Student: The target is the KH-like domain of the GTPase Der from Lactobacillus delbrueckii subsp. bulgaricus.

Target: QRIQSSVLNDLLLEASRLVPAPMVKGKRLRVYYMTQVKTNPPTFVVFCNDPELMHFSYQRFLINQLRENFDFTGTPIKILPRKRK

Starting binder: SALDDMKYLIKLYDKGEQDPESLAEMAKIMVKMAVRELESKESKLKLIEEFRKMVREVGSEKAVKIVEPVLDELEKEVKAQ

Predicted complex (target, then binder):
């Protein structure tokens, strides 16, 4: 399944309103946008200020949001944080 | 910068790892977000031109044909402000 980028970014906006991104060492994770780059397995690139700030718990949160909104039953979901340079 | 992000997506598209609809949608999102932070019409148009130059420099003919109409549309929207 391939999800349109406009739909993914609407989801990202809503998710960010529910759970503020974590702050580590005085710096808050900032997530700008996301897009799907593969379908098998479904793989999503997430553009952010610092991938090291995107801890396992936040990636799990995003995966849960994806699973709640789309049927990925029985399929691993991969999140690839990418630093905005 | 959003320029680097778009360059990355263009390269993914050219390698067959991004579909044309997603490239167009992401180009629109990236440019709109980038120009929103600018206050003047002149600076917004200048940034759109920077995107256009980068796209022509790094993109395949197919990628350019997908992204340039998006930039043309956004340029028209800024001029109409």
């Amino acid at each position: 399944q391939r999800i349109q980028s406009s739909v993914l970014n609407d989801l990202l906006l809503e998710a960010s309103r529910l759970v503020p991104a974590p702050m580590v060492k005085g710096k808050r994770l900032r997530v700008y946008y996301m897009t799907q780059v593969k379908t098998n397995p479904p793989t999503f690139v997430v553009f952010c200020n610092d991938p090291e700030l995107m801890h396992f718990s936040y990636q799990r949160f995003l995966i849960n949001q994806l699973r709640e909104n789309f049927d990925f039953t029985g399929t691993p979901i991969k999140i690839l944080p990418r630093k905005r340079k | 910068s959003a320029l680097d992000d778009m360059k990355y997506l263009i390269k993914l598209y050219d390698k067959g790892e991004q579909d044309p609809e997603s490239l167009a949608e992401m180009a629109k999102i990236m440019v709109k977000m980038a120009v929103r932070e600018l206050e003047s019409k002149e600076s917004k148009l200048k940034l759109i031109e920077e995107f256009r130059k980068m796209v022509r420099e790094v993109g395949s003919e197919k990628a350019v044909k997908i992204v340039e109409p998006v930039l043309d549309e956004l340029e028209k929207e800024v001029k109409a402000q």

Tutor: All structures and binding effects here are computed predictions, not measurements.

Student: The first step mutates the binder's serine 1 to glycine, glutamine 18 to valine and glutamate 25 to methionine. The originals hydrogen-bond, respectively, to the target's Lys85 backbone, Thr35, and Ser5 and Ser6 backbone. What happens?

Tutor: Computed binding goes down sharply, with no reliable placement. Methionine's side chain cannot replace glutamate's hydrogen bonds, which may contribute. The starting binder remains our reference.

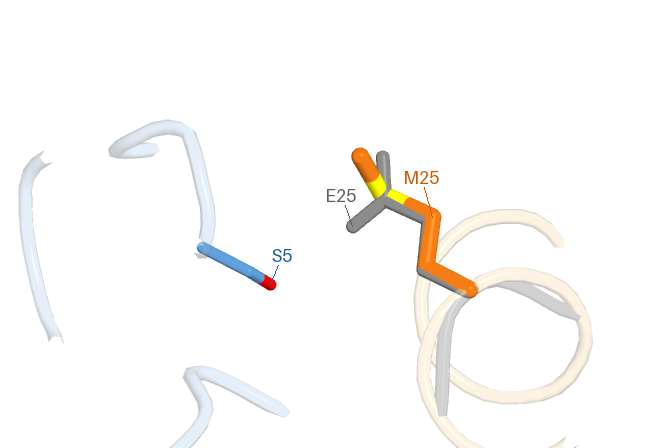
Glutamate 25 to methionine near target Ser5, with the old side chain gray, the new orange and target residues blue. These views use one predicted model apiece and draw its polar contacts as dashes; the text counts only contacts that most of the models share.

Student: What about serine 1 to glycine, glutamate 21 to glutamine and isoleucine 29 to glutamine? Glu21 grazes target Gln4, while Ile29 rests against target Asn9 and Tyr33.

Tutor: That scores far below the reference and docks uncertainly. Losing isoleucine's nonpolar contact is one possible cause.

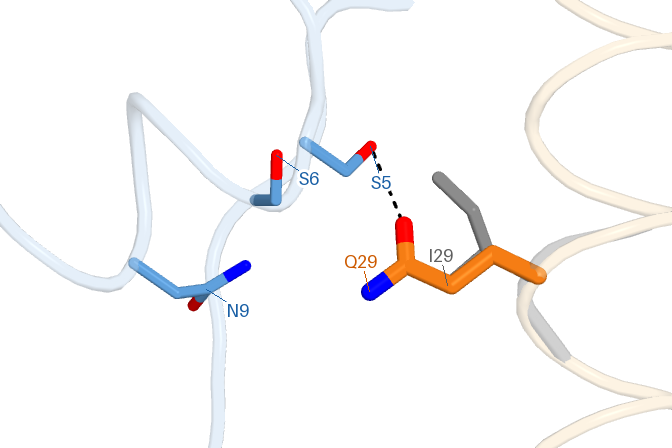
Isoleucine 29 to glutamine, with target Ser5, Ser6 and Asn9.

Student: And tyrosine 8 to tryptophan, methionine 26 to isoleucine and methionine 30 to isoleucine? Tyr8 meets target Val45, Phe47 and Arg82; the methionines together cover target Ser5, Tyr33, Met34, Thr35 and Phe47.

Tutor: It comes out far behind in the prediction, with no dependable contacts. Branched isoleucine may lack methionine's reach, or tryptophan may be too bulky.

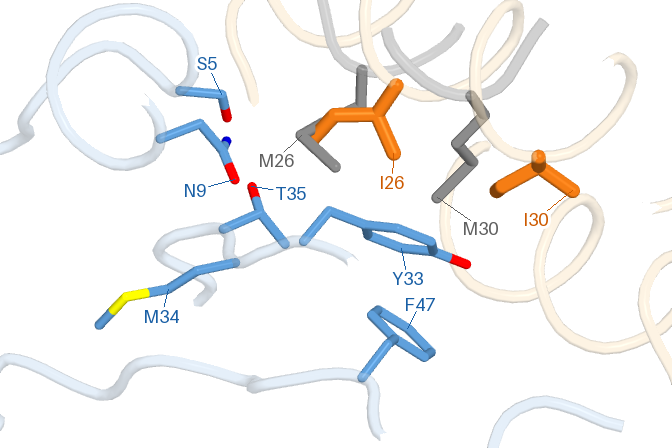
Methionines 26 and 30 to isoleucine, with target Tyr33, Thr35 and Phe47.

Student: Next come glutamate 17 to leucine, serine 22 to asparagine and alanine 24 to serine. Glu17 brushes target Val37, Ser22 hydrogen-bonds to target Ser5, and Ala24 has no lasting contact.

Tutor: This is predicted to bind more tightly and becomes the reference. Asn22 bonds to both Ser5 and Thr35 of the target, while the other two add no contacts. The longer amide plausibly helps, though it isn't tested alone.

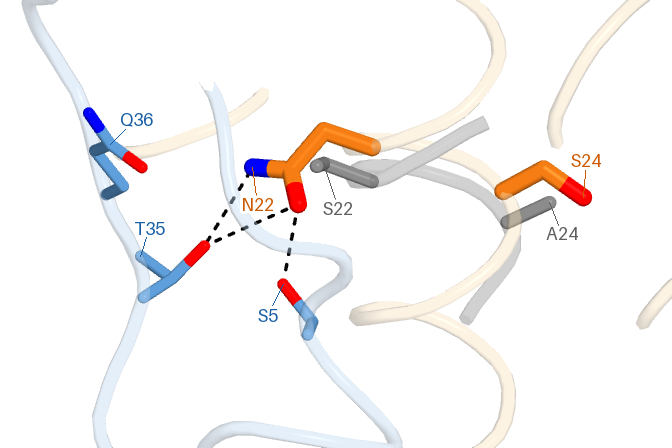
Serine 22 to asparagine and alanine 24 to serine, with target Ser5 and Thr35.

Student: From there, tyrosine 8 to valine, glutamine 18 to isoleucine and methionine 30 to tyrosine? Tyr8 and Met30 share target Phe47; Gln18 now only skims the target.

Tutor: Computed binding goes far down, and placement is uncertain. Shrinking one neighbor of Phe47 while enlarging another may spoil the fit.

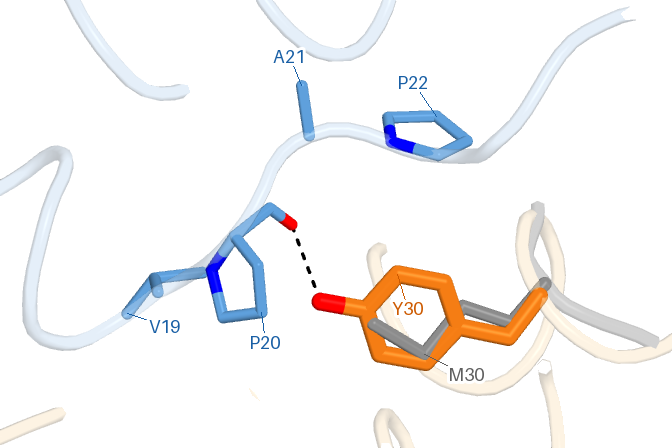
Methionine 30 to tyrosine, with target Val19 through Pro22.

Student: How about alanine 2 to glutamate, methionine 26 to tyrosine and isoleucine 29 to tyrosine? Ala2 grazes target Tyr33 and Arg84; the others both press on target Ser5 and Tyr33.

Tutor: The design scores far below the reference, without a convincing complex. Two added rings probably crowd Tyr33.

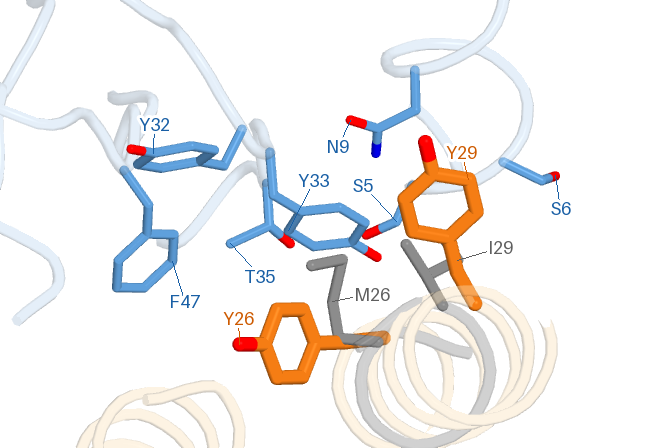
Methionine 26 and isoleucine 29 to tyrosine, with target Ser5, Asn9 and Tyr33.

Student: Take asparagine 22 to serine, methionine 26 to alanine and methionine 54 to leucine. The first two contact target Ser5 and Thr35, Met26 also covers target Tyr33, and Met54 has no steady partner.

Tutor: It is predicted to bind much more weakly. Ser22 shifts to target Arg2 and Val37, Ala26 hardly reaches Tyr33, and binder Asp5 loses that ring too. Alanine likely leaves a central gap.

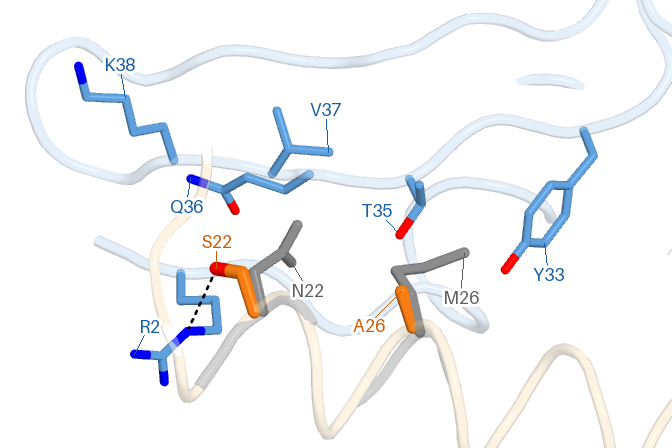
Asparagine 22 to serine and methionine 26 to alanine, with target Arg2, Tyr33 and Val37.

Student: What of aspartate 5 to tryptophan, tyrosine 8 to aspartate and leucine 12 to phenylalanine? Asp5 hydrogen-bonds to target Tyr33 and pairs with target Arg84, Tyr8 covers target Phe47, and Leu12 meets target Val37.

Tutor: The prediction puts it far behind, with no settled docking. Removing both a salt bridge and aromatic packing could explain that.

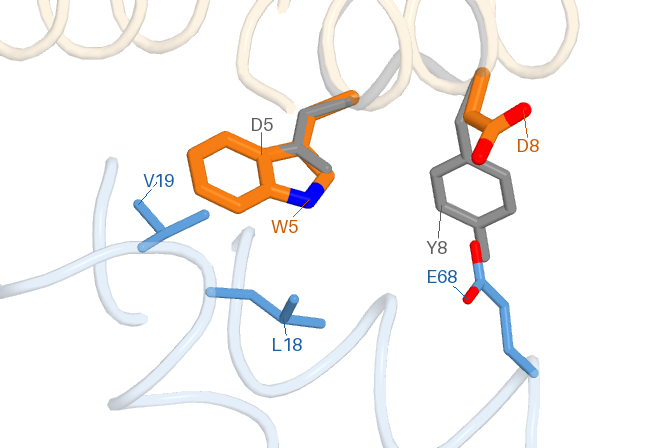
Aspartate 5 to tryptophan and tyrosine 8 to aspartate, with target Leu18, Val19 and Glu68.

Student: Then serine 1 to glutamate, leucine 17 to isoleucine and glutamate 25 to threonine? Ser1 bonds to target Lys85, Leu17 brushes target Val37, and Glu25 holds the target's Ser5 and Ser6 backbone.

Tutor: Computed binding goes down. Glu1 keeps the backbone bond and Ile17 settles against Val37, but Thr25 touches the serines without hydrogen bonds, perhaps being too short. Binder Asp19 also loses its salt bridge to target Arg2.

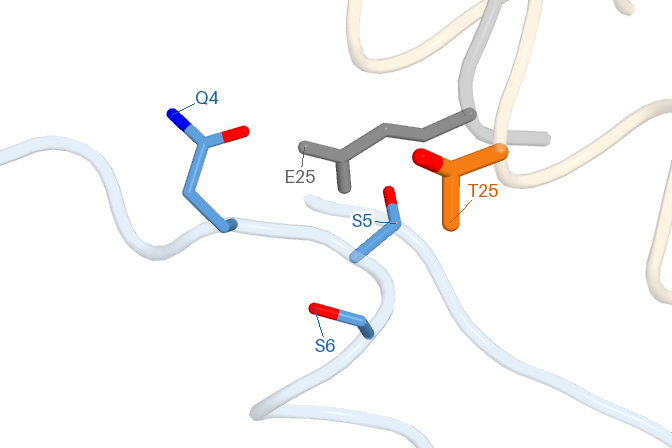
Glutamate 25 to threonine, with target Gln4, Ser5 and Ser6.

Student: And serine 1 to tyrosine, glutamate 25 to histidine and methionine 33 to aspartate? The first two make those same bonds; Met33 lies on target Tyr32 and Tyr33.

Tutor: This scores far below the reference. Tyr1 retains its bond, but His25 makes only glancing contact. Asp33 leaves the rings for target Arg84, whose salt bridge with binder Asp5 disappears. The new pairing seems a poor trade.

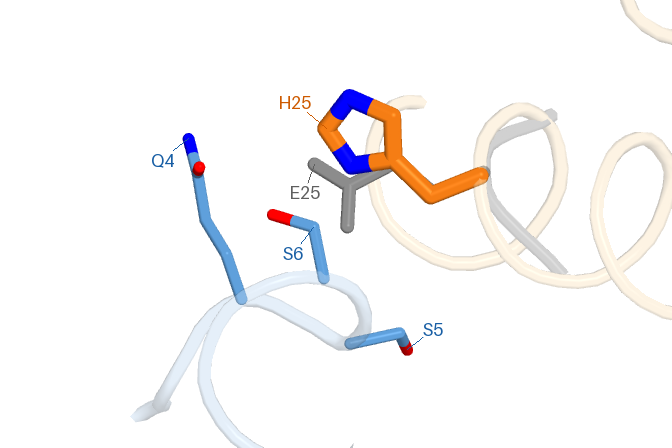
Glutamate 25 to histidine, with target Gln4, Ser5 and Ser6.

Student: Consider aspartate 4 to glutamine, tyrosine 8 to aspartate and asparagine 22 to leucine. Asp4 skims target Arg82 and Lys85, Tyr8 covers target Phe47, and Asn22 links target Ser5 and Thr35.

Tutor: Predicted binding is much weaker, with no trustworthy arrangement. Losing the ring, the amide's hydrogen bonds, or both may be responsible.

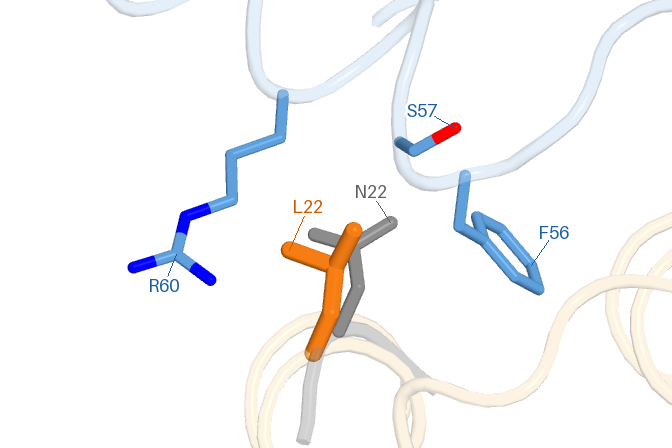
Asparagine 22 to leucine, with target Phe56, Ser57 and Arg60.

Student: What follows from serine 1 to tyrosine, methionine 30 to valine and methionine 33 to phenylalanine? Ser1 bonds to target Lys85; the methionines span target Tyr32, Tyr33 and Phe47.

Tutor: Computed binding goes down steeply. Tyr1 and Phe33 keep their partners, but Val30 holds only Tyr33, probably falling short of Phe47. Salt bridges also rearrange, so the cause isn't isolated.

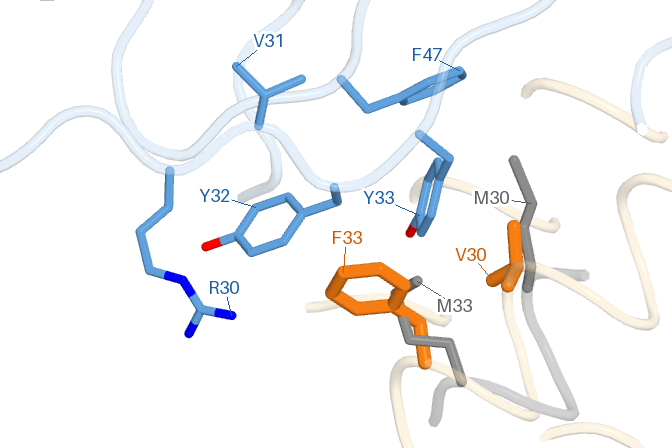
Methionine 30 to valine and methionine 33 to phenylalanine, with target Tyr32, Tyr33 and Phe47.

Student: Now alanine 2 to glycine, glutamine 18 to valine and glutamate 21 to glutamine? Ala2 grazes target Tyr33 and Arg84, Gln18 grazes target Arg2, Gln36 and Val37, and Glu21 lacks steady contact.

Tutor: It comes out ahead in the prediction and is the new reference. All three touch only lightly, so their contacts don't explain it. The gain may be indirect, as binder Asp5 adds a salt bridge to target Arg82.

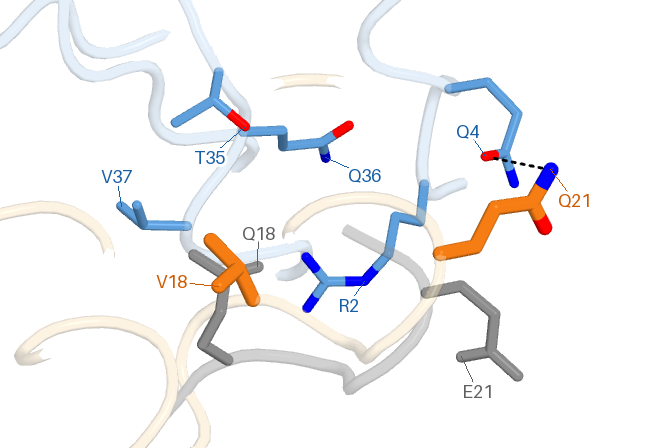
Glutamine 18 to valine and glutamate 21 to glutamine, with target Gln4, Thr35 and Val37.

Student: How do aspartate 5 to leucine, asparagine 22 to serine and methionine 26 to glutamine fare? Asp5 pairs with target Arg82 and Arg84, Asn22 bonds to target Ser5, and Met26 covers target Tyr33 through Thr35.

Tutor: They score far below the reference, leaving the docking unresolved. Leucine cannot pair with arginines, and glutamine may be too polar for methionine's place.

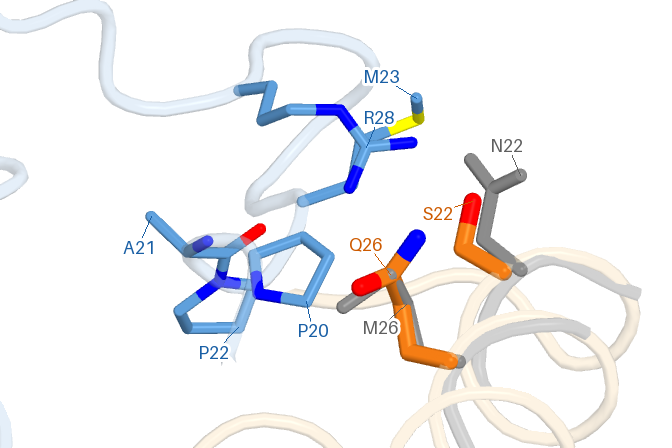
Asparagine 22 to serine and methionine 26 to glutamine, with target Pro20 through Met23.

Student: And glutamine 21 to glutamate, glutamate 25 to glutamine and isoleucine 29 to lysine? Gln21 brushes target Gln4, Glu25 bonds to target Ser5 and Ser6, and Ile29 meets target Asn9 and Tyr33.

Tutor: Computed binding is about level, so the reference stays. Glu21 still brushes Gln4, Gln25 adds a hydrogen bond to it, and Lys29 keeps Tyr33 but loses Asn9. Gains and losses may cancel.

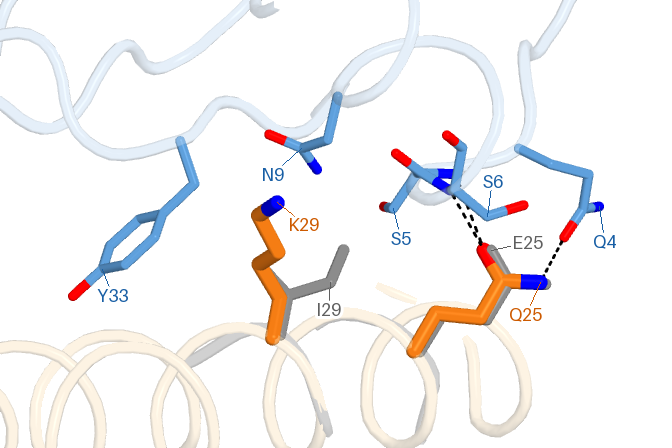
Glutamate 25 to glutamine and isoleucine 29 to lysine, with target Gln4, Asn9 and Tyr33.

Student: What about glutamate 25 to glutamine, serine 40 to threonine and methionine 54 to leucine? Only Glu25 steadily contacts the target, at Ser5 and Ser6.

Tutor: Computed binding goes up, and all three carry forward. Gln25 keeps the serine bonds and adds one to target Gln4. An amide both donates and accepts hydrogen bonds, a likely benefit, though the other mutations may contribute.

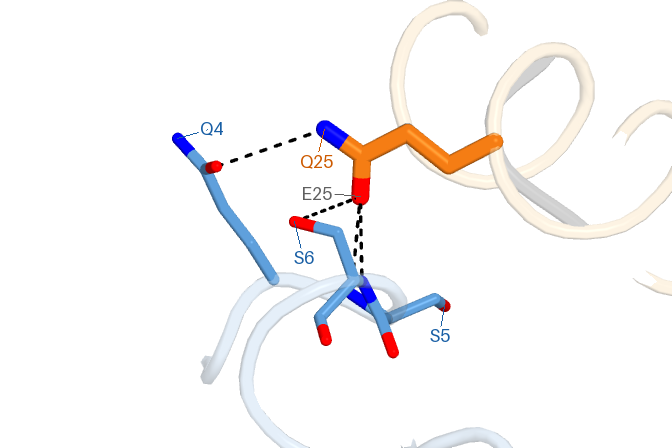
Glutamate 25 to glutamine, with target Gln4, Ser5 and Ser6.

Student: Then serine 1 to lysine, aspartate 5 to leucine and glutamine 25 to asparagine? Ser1 now grazes target Arg84, Asp5 pairs with target Arg82 and Arg84, and Gln25 makes those bonds.

Tutor: That comes out far behind in the prediction, with no reliable placement. Leucine forfeits the charge, and asparagine may not reach far enough.

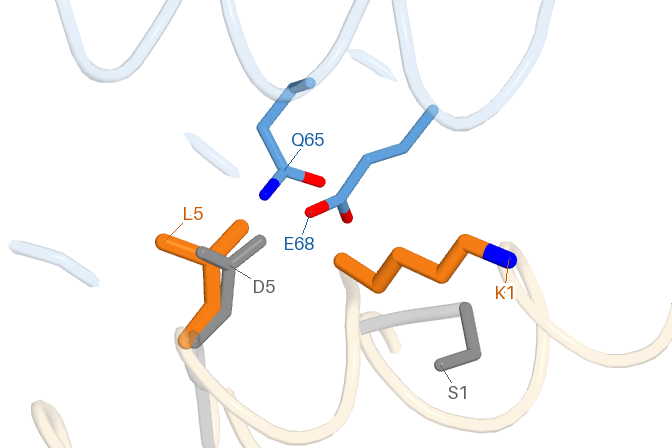
Serine 1 to lysine and aspartate 5 to leucine, with target Gln65 and Glu68.

Student: Which design is best overall?

Tutor: The one combining the mutations of steps 4, 13 and 16, predicted to bind far more tightly than the start: SGLDDMKYLIKLYDKGLVDPQNLSQMAKIMVKMAVRELETKESKLKLIEEFRKLVREVGSEKAVKIVEPVLDELEKEVKAQ

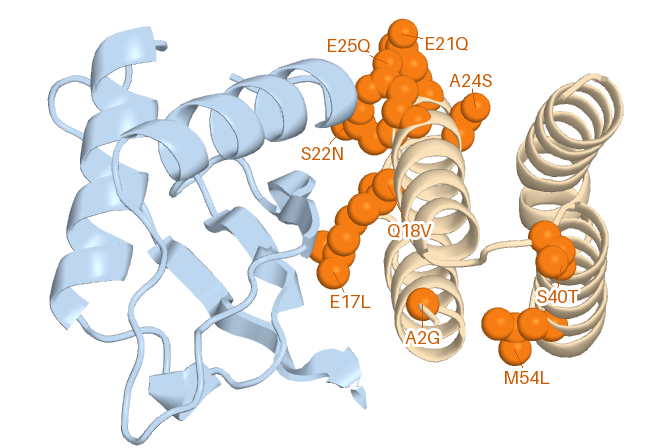
The final complex, with the target pale blue, the binder pale orange and mutated side chains as orange spheres.

Student: So what does this target want?

Tutor: The predictions favor a nonpolar core of binder Met26, Ile29, Met30 and Met33 around target Tyr33, with binder Tyr8 on target Phe47. Beside it, they favor acidic residues at binder positions 4 and 5, facing the target's Arg82 and Arg84 patch, and amides at 22 and 25, hydrogen-bonding along target Gln4 to Ser6.

They disfavor designs that shorten the core methionines, add rings to that core, replace Tyr8, remove the charge at 5 or lose the hydrogen bonds at 25. Since the mutations come in threes, each single-position preference remains an inference.